# Designing a minibinder against a clostridial PRC-barrel protein

The site considered here, on a PRC-barrel domain-containing protein from Clostridia, mixes nonpolar side chains with lysines and polar backbone groups. A binder has to displace water from such a surface without leaving buried charges or hydrogen-bonding groups unpaired. Nothing below comes from a binding experiment: all structures and outcomes are computed.

Target sequence, possibly a single domain of the protein: MFKVSDLNKRDIVNVVDGSKLGPVKDIHIDVEKGTIEAIILQGSRRFWLFSSRKDFIVPWGAVKKLGKDAVLIEMHDWTV

Starting minibinder, 93 residues: HSEAEIEALRELFGLMALGQFVVRQLADGSVSIDQDEYIAEAESYKDKVSKKARKALKKFIKVLKKARKDPKAIKELDKSRLEVLKIVKEALQ

In silico complex, binder last:
């Protein structure tokens, strides 16, 4: 089933390095254009032990596949 | 309108926003989405929305099926997607 509300239940995988990201925290939609602009991923506490958690923003153009079990993204300049 | 219909309209809005992936896939293959599953999801909203939204949704699905076979219909597909979005936005006001 392809619902926007179900995207937060899918694995987000960066095809550049195979890393699993997420979970989806929010989805930004441009109501005027009728487009999804970005996927907001919740930051991992494990990677930010001495700093506040930071959300990670995936531009919609970075999404390469909307699969049944996973969303594949391509992010070359993403840092953990 | 009922809360169920409002939720269906909000879900349909999101589905039409996801529909830009179908447009991109058909136009240049830059993204992959299961179109059969997308169409099945779109079909499921026909009985959940008002007559005006249903009519626009039926046209969108018809044009989508045409655009899978004929690239010349891709502009019409995007136009029909935006028409569904317009009607859903008006209904949610």
């Amino acid at each position: 089933m392809f619902k926007v509300s179900d995207l937060n239940k899918r694995d987000i995988v960066n095809v550049v390095d195979g890393s699993k990201l997420g979970p989806v925290k929010d989805i930004h939609i441009d109501v005027e254009k009728g487009t999804i602009e970005a996927i907001i991923l919740q930051g991992s506490r494990r990677f930010w032990l001495f700093s506040s958690r930071k959300d990670f923003i995936v531009p919609w153009g970075a999404v390469k596949k909307l699969g049944k079990d996973a969303v594949l993204i391509e992010m070359h300049d993403w840092t953990v | 309108h009922s809360e169920a219909e409002i939720e269906a309209l909000r879900e349909l809005f999101g589905l039409m926003a996801l529909g830009q992936f179908v447009v991109r896939q058909l136009a240049d293959g830059s993204v992959s989405i299961d179109q059969d599953e997308y169409i099945a999801e779109a079909e499921s909203y026909k009985d959940k929305v008002s007559k005006k939204a249903r009519k626009a949704l039926k046209k969108f699905i018809k044009v989508l099926k045409k655009a899978r076979k004929d690239p010349k219909a891709i502009k019409e597909l995007d136009k029909s997607r935006l028409e569904v979005l317009k009607i859903v936005k008006e209904a949610l006001q």

Each step mutates the template, meaning the best design so far, and is compared with it. Target residues are always marked as such, and all other residues belong to the binder. The starting design has no reliably predicted binding mode.

## Helix 1, helix 4 and the loop around position 32

Step 1 introduces A17T in helix 1, and the predicted complex is about as stable as before. Threonine adds a hydroxyl and a branch, but neither version can be placed on the target with confidence, so there are no contacts to compare. A17 stays.

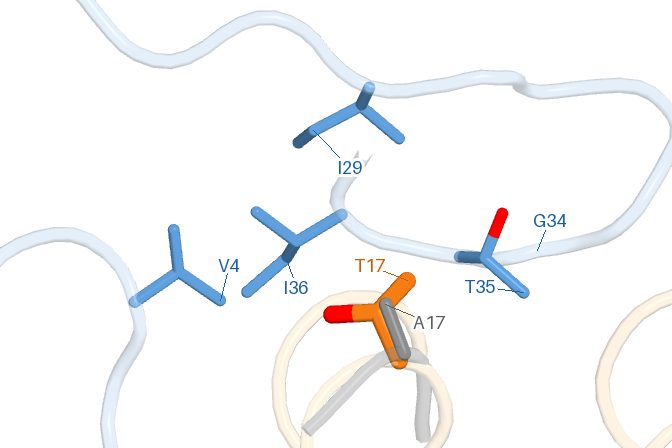
A17T near target V4, I29, G34, T35 and I36, with the old side chain in gray, the new one in orange and target residues in blue. In every panel, a dashed line is a polar contact in that particular model; the text follows the consensus of the predictions, so the two can differ.

Step 2 combines S32Y in the loop after helix 1 with L85V, I87A and K89R in helix 4. As a set, these mutations appear to favor binding in the prediction, and the variant becomes the template. A defined interface emerges. Y32 forms backbone-to-backbone hydrogen bonds with target K64 and L66, much as neighboring strands pair, and rests against target K65. V85 lies on target G34 and R89 on target E32, while A87 has no consistent partner. The binder now holds separate parts of the site, though the gain cannot be assigned to any one mutation.

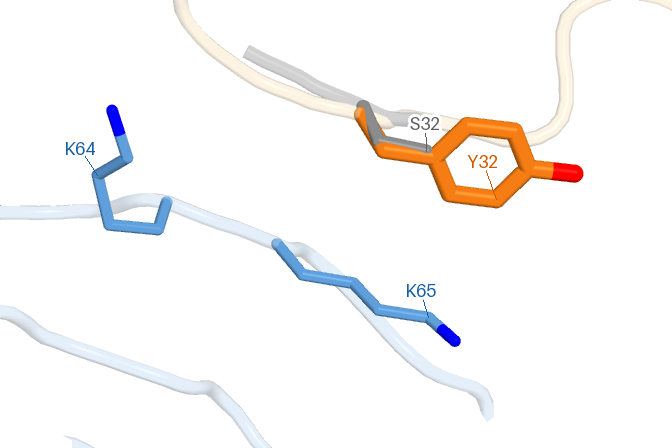
S32Y with target K64 and K65.

Step 3 makes V31L in the same loop, and the variant is expected to fall short of the template in binding. V31 sits against target V63 and K64, whereas with leucine the binding mode becomes uncertain. In this sequence context, the longer side chain may unsettle the backbone pairing next door. The mutation is dropped.

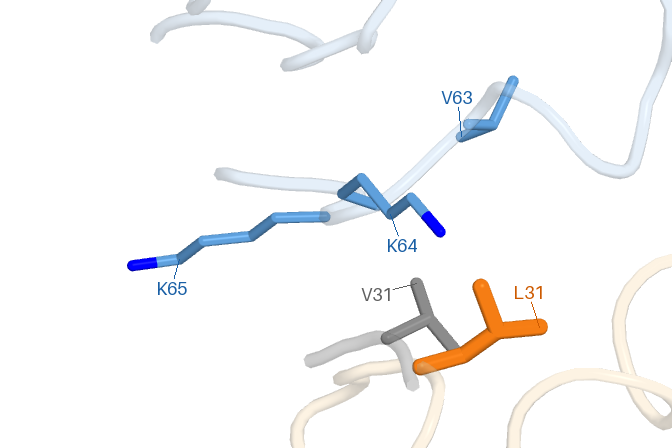
V31L with target V63, K64 and K65.

Step 4 brings together R24L in helix 1, I33A in the loop, E37R in helix 2 and R81P in helix 4. Following these mutations, the predicted complex is far less stable. In the template, R24 hydrogen-bonds to the backbone of target W60 and V63, E37 to that of target M1, and R81 to that of target G34, while I33 covers target F2 and L66. The variant has no dependable placement and is discarded. Lost hydrogen bonds, a smaller nonpolar side chain, a reversed charge and a proline within a helix could each contribute.

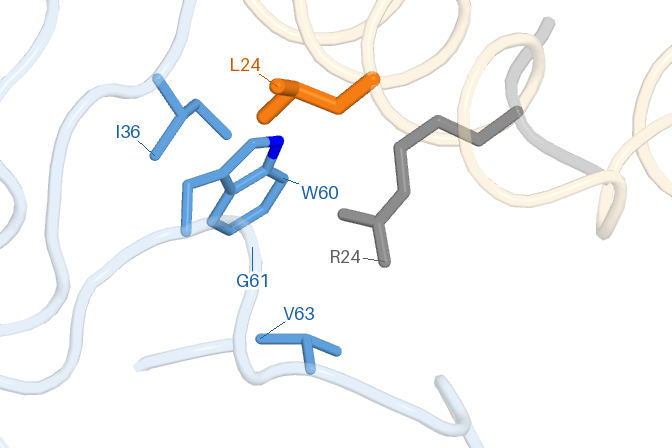
R24L with target I36, W60, G61 and V63, the variant superimposed on the earlier design's bound position.

Step 5 is L82M in helix 4, which on its own appears binding-neutral in the model. L82 leans on target K33, and methionine only grazes it. This suggests that the contact contributes little, and the template is unchanged.

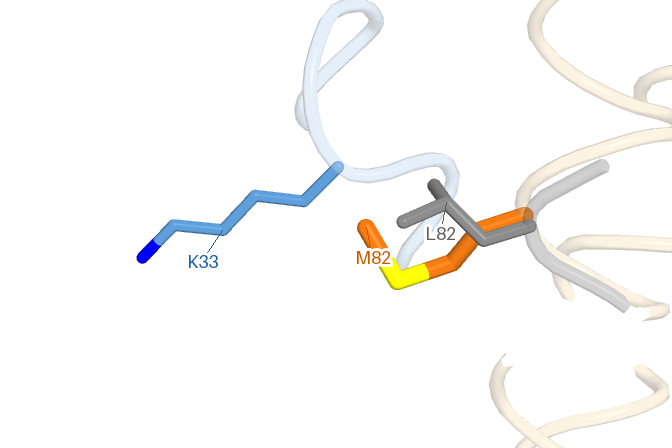
L82M with target K33.

Step 6 places G29P in the loop, and the variant is expected to surpass the template in binding. Neither residue keeps up a contact with the target, but F21 in helix 1 gains one with target K64. Proline restricts the backbone where glycine leaves it free, so it may help organize the loop for binding. P29 is carried forward.

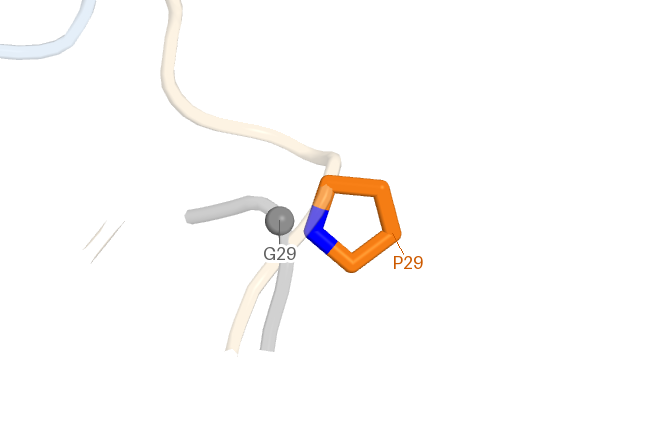
G29P, with no target residue near enough to be drawn.

Step 7 makes R81H in helix 4, after which the modelled complex is less stable. Arginine hydrogen-bonds to the backbone of target K33 and G34, whereas histidine bonds to and touches only target G34. The shorter side chain probably cannot span this target loop. Elsewhere, L18 loses target K3 and E41 loses target M1, and new contacts from F21 to target K65 and from R24 to the backbone of target G61 do not seem to compensate. R81 stays.

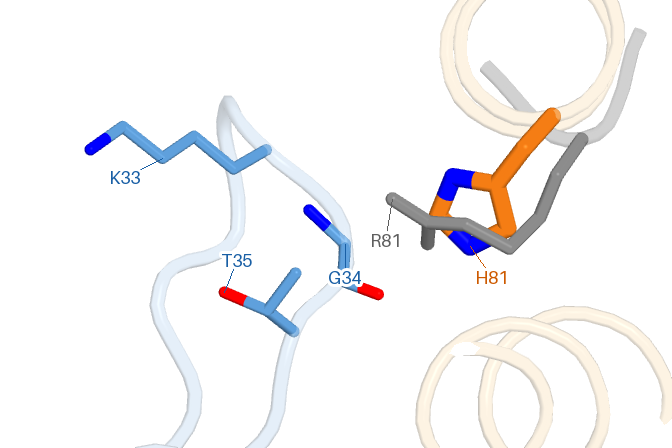
R81H with target K33, G34 and T35.

Step 8 pairs V31L in the loop with L82Q in helix 4. Together they are predicted to favor binding, and both enter the template. L31 rests on target K64 as valine does, Q82 gives up the contact with target K33, and R24 loses its hydrogen bond to the backbone of target V63. These contacts do not explain the gain. V31L alone is unfavorable in step 3, so the difference may lie with Q82, with the P29 now present, or with the combination.

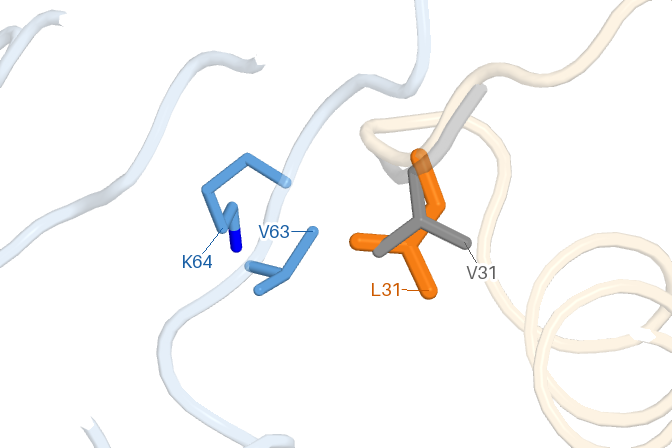
V31L with target V63 and K64.

## The target's N-terminus and the strand around target K64

Step 9 shortens an acidic side chain in helix 2 with E37D, and the variant is expected to roughly equal the template in binding. Aspartate still touches target F2 but lacks glutamate's hydrogen bond to the backbone of target M1. That bond seems dispensable here. The template keeps E37.

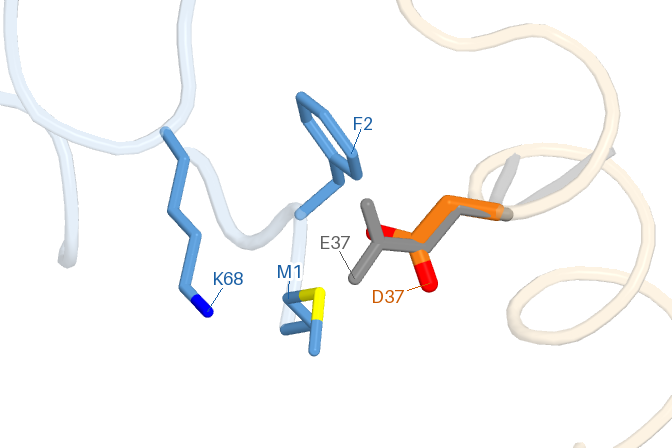
E37D with target M1, F2 and K68.

Step 10 makes F21V and R24H in helix 1, and the computed complex is far less stable. The F21 ring lies across target W60, V63, K64 and L66, and R24 at this stage hydrogen-bonds to the backbone of target G61. With both shortened, no clear binding mode remains. Valine plausibly cannot fill the space of an aromatic ring, but its effect cannot be separated from that of the histidine. Neither is kept.

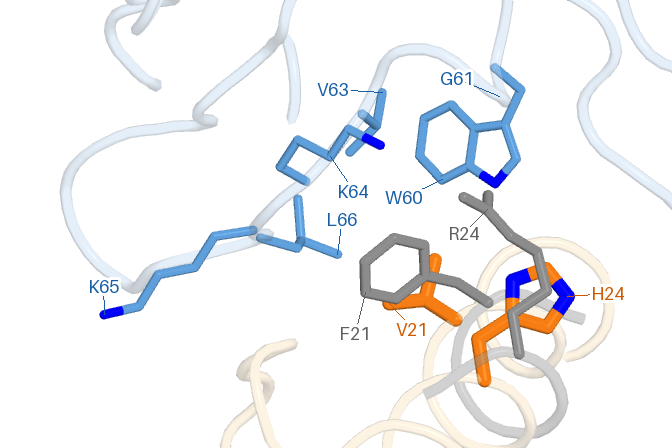
F21V and R24H with target W60, G61, V63, K64, K65 and L66.

Step 11 is Y32M in the loop, which by itself is predicted to be about neutral for binding. Methionine preserves the backbone hydrogen bonds to target K64 and L66 and the contact with target K65. E11 also comes to rest on target K3, and Y38 on target F2. Because the pairing uses main-chain atoms, it apparently needs no aromatic ring. Y32 remains in the template.

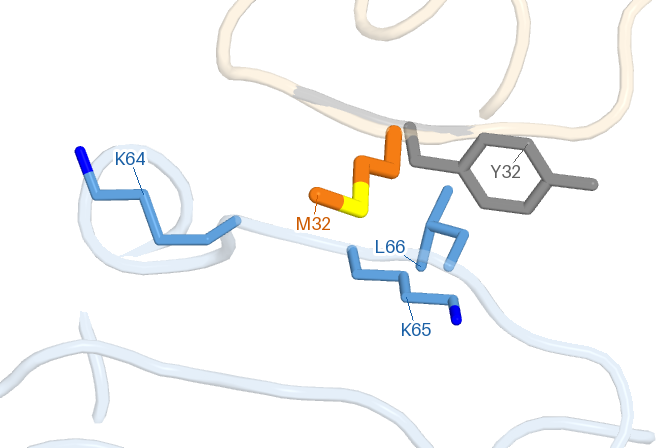
Y32M with target K64, K65 and L66.

## The face of helix 1

Step 12 introduces G14L in helix 1, and the variant is expected to bind better than the template. Glycine hardly reaches target V4, while leucine packs against it. Leucine probably fills a nonpolar gap, and it also suits a helix better than glycine. The surroundings adjust: E37 gains contact with target M1, the salt bridge to target K3 passes from E11 to E41, and L15 and L18 lose target F2 and W60, respectively. This variant becomes the template.

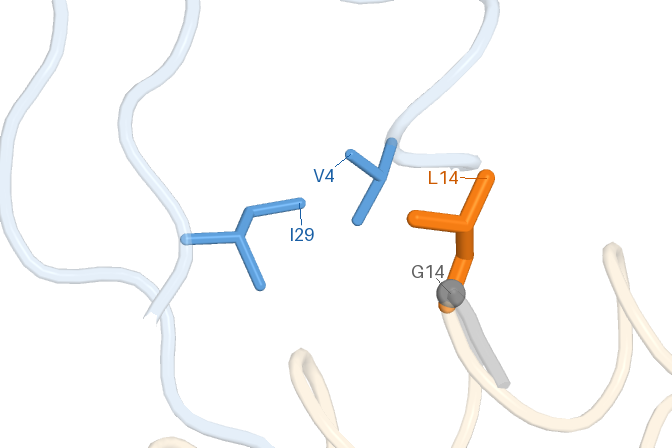
G14L with target V4 and I29.

Step 13 combines Q20D in helix 1 with the reversions L14G, L31V and Q82L. The resulting complex is predicted to be far less stable. G14 and V31 only brush target V4 and K64, respectively, L82 returns to target K33, and D20 touches target T35 as glutamine does. E41 loses target M1 and its salt bridge to target K3, although L18 gains target I36 and W60 and R24 bonds to the backbone of target W60. Undoing steps 8 and 12 likely accounts for some of the loss, leaving the cost of the new charge unknown. The template stands.

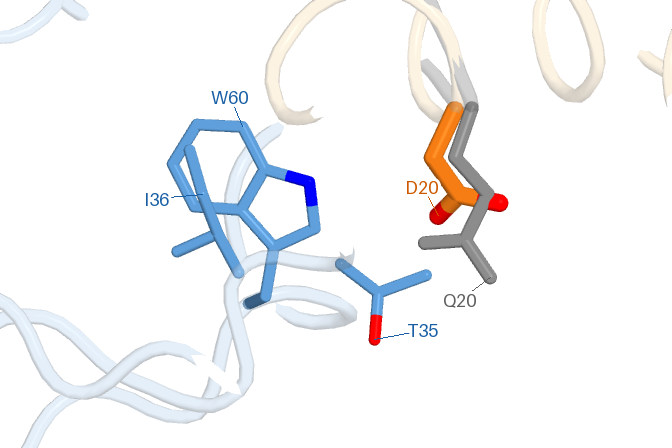
Q20D with target T35, I36 and W60.

Step 14 makes F13N, A17G and L18M in helix 1 and E41D in helix 2. Taken together, they appear to disfavor binding strongly in the model. F13 covers target I29, V31 and G34, and A17 fits against target T35 and I36, but asparagine and glycine only skim this surface. M18 keeps target F2 and trades target V4 for target L7, I36 and W60, while L14 picks up target I27, I29 and I36.

In helix 2, D41 exchanges the salt bridge with target K3 for hydrogen bonds to the backbone of target M1 and F2. R89 also lets go of target V31 and E32. Poorer coverage of the nonpolar patch is a plausible cause despite the new contacts, though no mutation is isolated. All four are dropped.

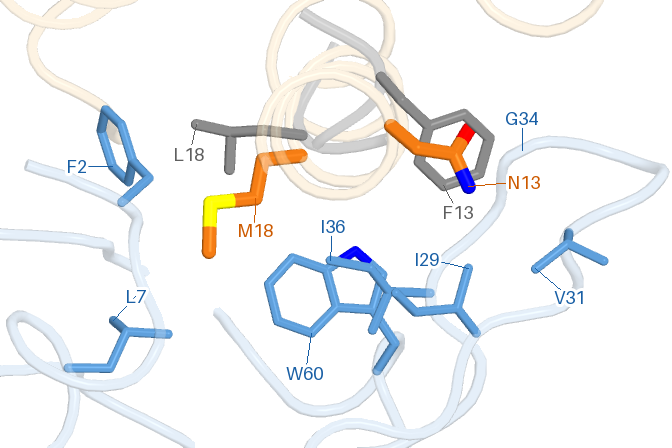
L18M and F13N with target F2, L7, I29, V31, G34, I36 and W60.

Step 15 combines L14G, L31I, E37F and R89A, and the variant is expected to fall far short of the template in binding. G14 all but loses target V4. A89 gives up arginine's hydrogen bond to the backbone of target V31 and its packing against target V31 and E32. I31 still meets target K64, and F37 lies on target M1 and F2 without glutamate's hydrogen bond. As in step 13, E41 leaves target M1 and K3 while L18 gains target I36 and W60, and here E11 takes over the salt bridge. The shared L14G may drive that rearrangement, but the other mutations could add to the loss. None is kept.

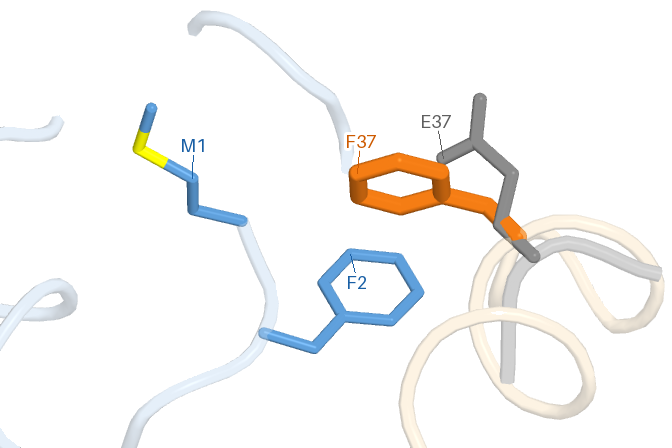
E37F with target M1 and F2.

## The edges of the interface

Step 16 changes the binder's C-terminal residue with Q93N, and the predicted complex is far less stable. Q93 has no lasting contact with the target, yet the variant cannot be placed reliably. The contacts offer no explanation for so large an effect. Q93 stays.

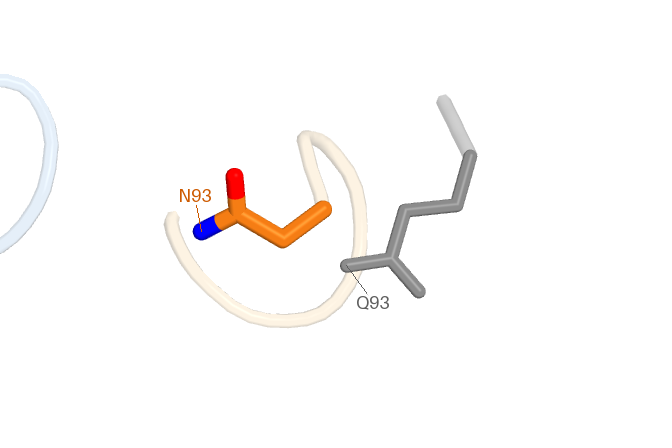
Q93N, superimposed on the earlier design's bound position, with no target residue near enough to be drawn.

Step 17 is E41W in helix 2, which on its own is computed to disfavor binding. Glutamate touches target M1 and forms a salt bridge with target K3. Tryptophan spreads over target M1, F2 and K3 but cannot pair with the lysine's charge. Charge complementarity seems to be worth more here than added surface, and E41 is retained.

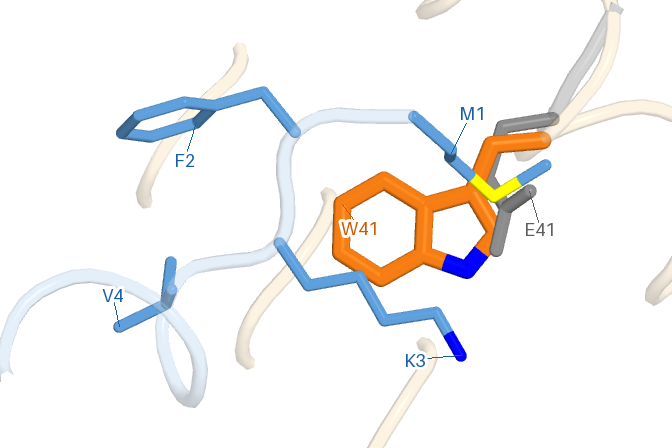
E41W with target M1, F2, K3 and V4.

Step 18 makes D78E in helix 4, and the variant is expected to bind about as well as the template. Neither residue engages the target consistently and the charge is conserved, which fits the neutral result. The template keeps D78.

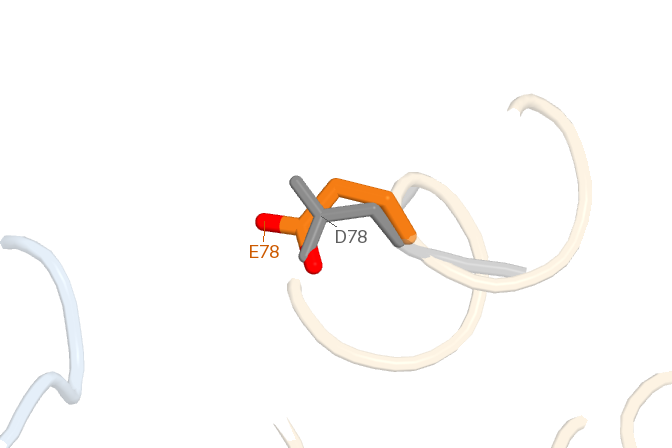
D78E, with no target residue close enough to show.

## The whole interface

The best design is the template from step 12, carrying G14L, G29P, V31L, S32Y, L82Q, L85V, I87A and K89R. It is predicted to bind far better than the starting design, and its interface is modelled with confidence.

Final sequence: HSEAEIEALRELFLLMALGQFVVRQLADPSLYIDQDEYIAEAESYKDKVSKKARKALKKFIKVLKKARKDPKAIKELDKSRQEVVKAVREALQ

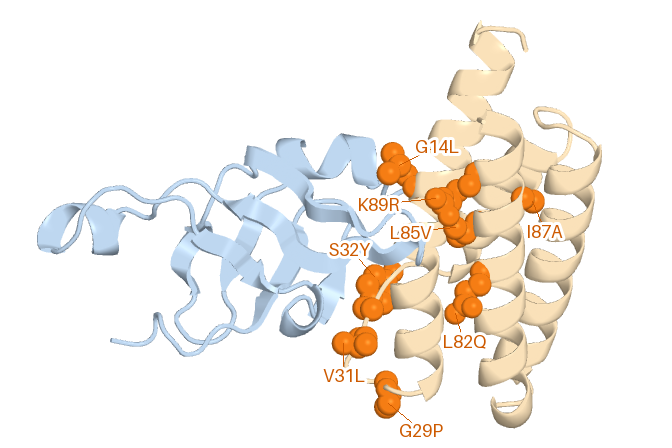
The final complex, with the target in pale blue, the binder in pale orange and side chains that differ from the start as orange spheres.

The predictions favor a nonpolar face on helix 1. It has an aromatic F13 over target I29 and V31, leucines at 14 and 18 around target V4, a compact A17 against target T35 and I36, and an aromatic F21 by target W60 and L66. Of these, only L14 has its benefit shown by a single mutation. In the loop, position 32 pairs its backbone with target K64 and L66 and accepts tyrosine or methionine. Nonpolar L31 and I33 flank it, and proline is preferred to glycine at 29.

Around this core, the predictions favor long polar side chains: arginines at 81 and 89 reaching the backbone of target G34 and V31, with V85 packed between them, and glutamate at 41 opposite target K3. The value of R24 is less certain, since it ends up near the like charge of target K64. The single mutations to avoid are R81H, E41W and the unexplained Q93N, while the effect of V31L depends on context. Combinations that shrink the nonpolar face of helix 1 or remove the backbone-binding arginines carry large predicted losses.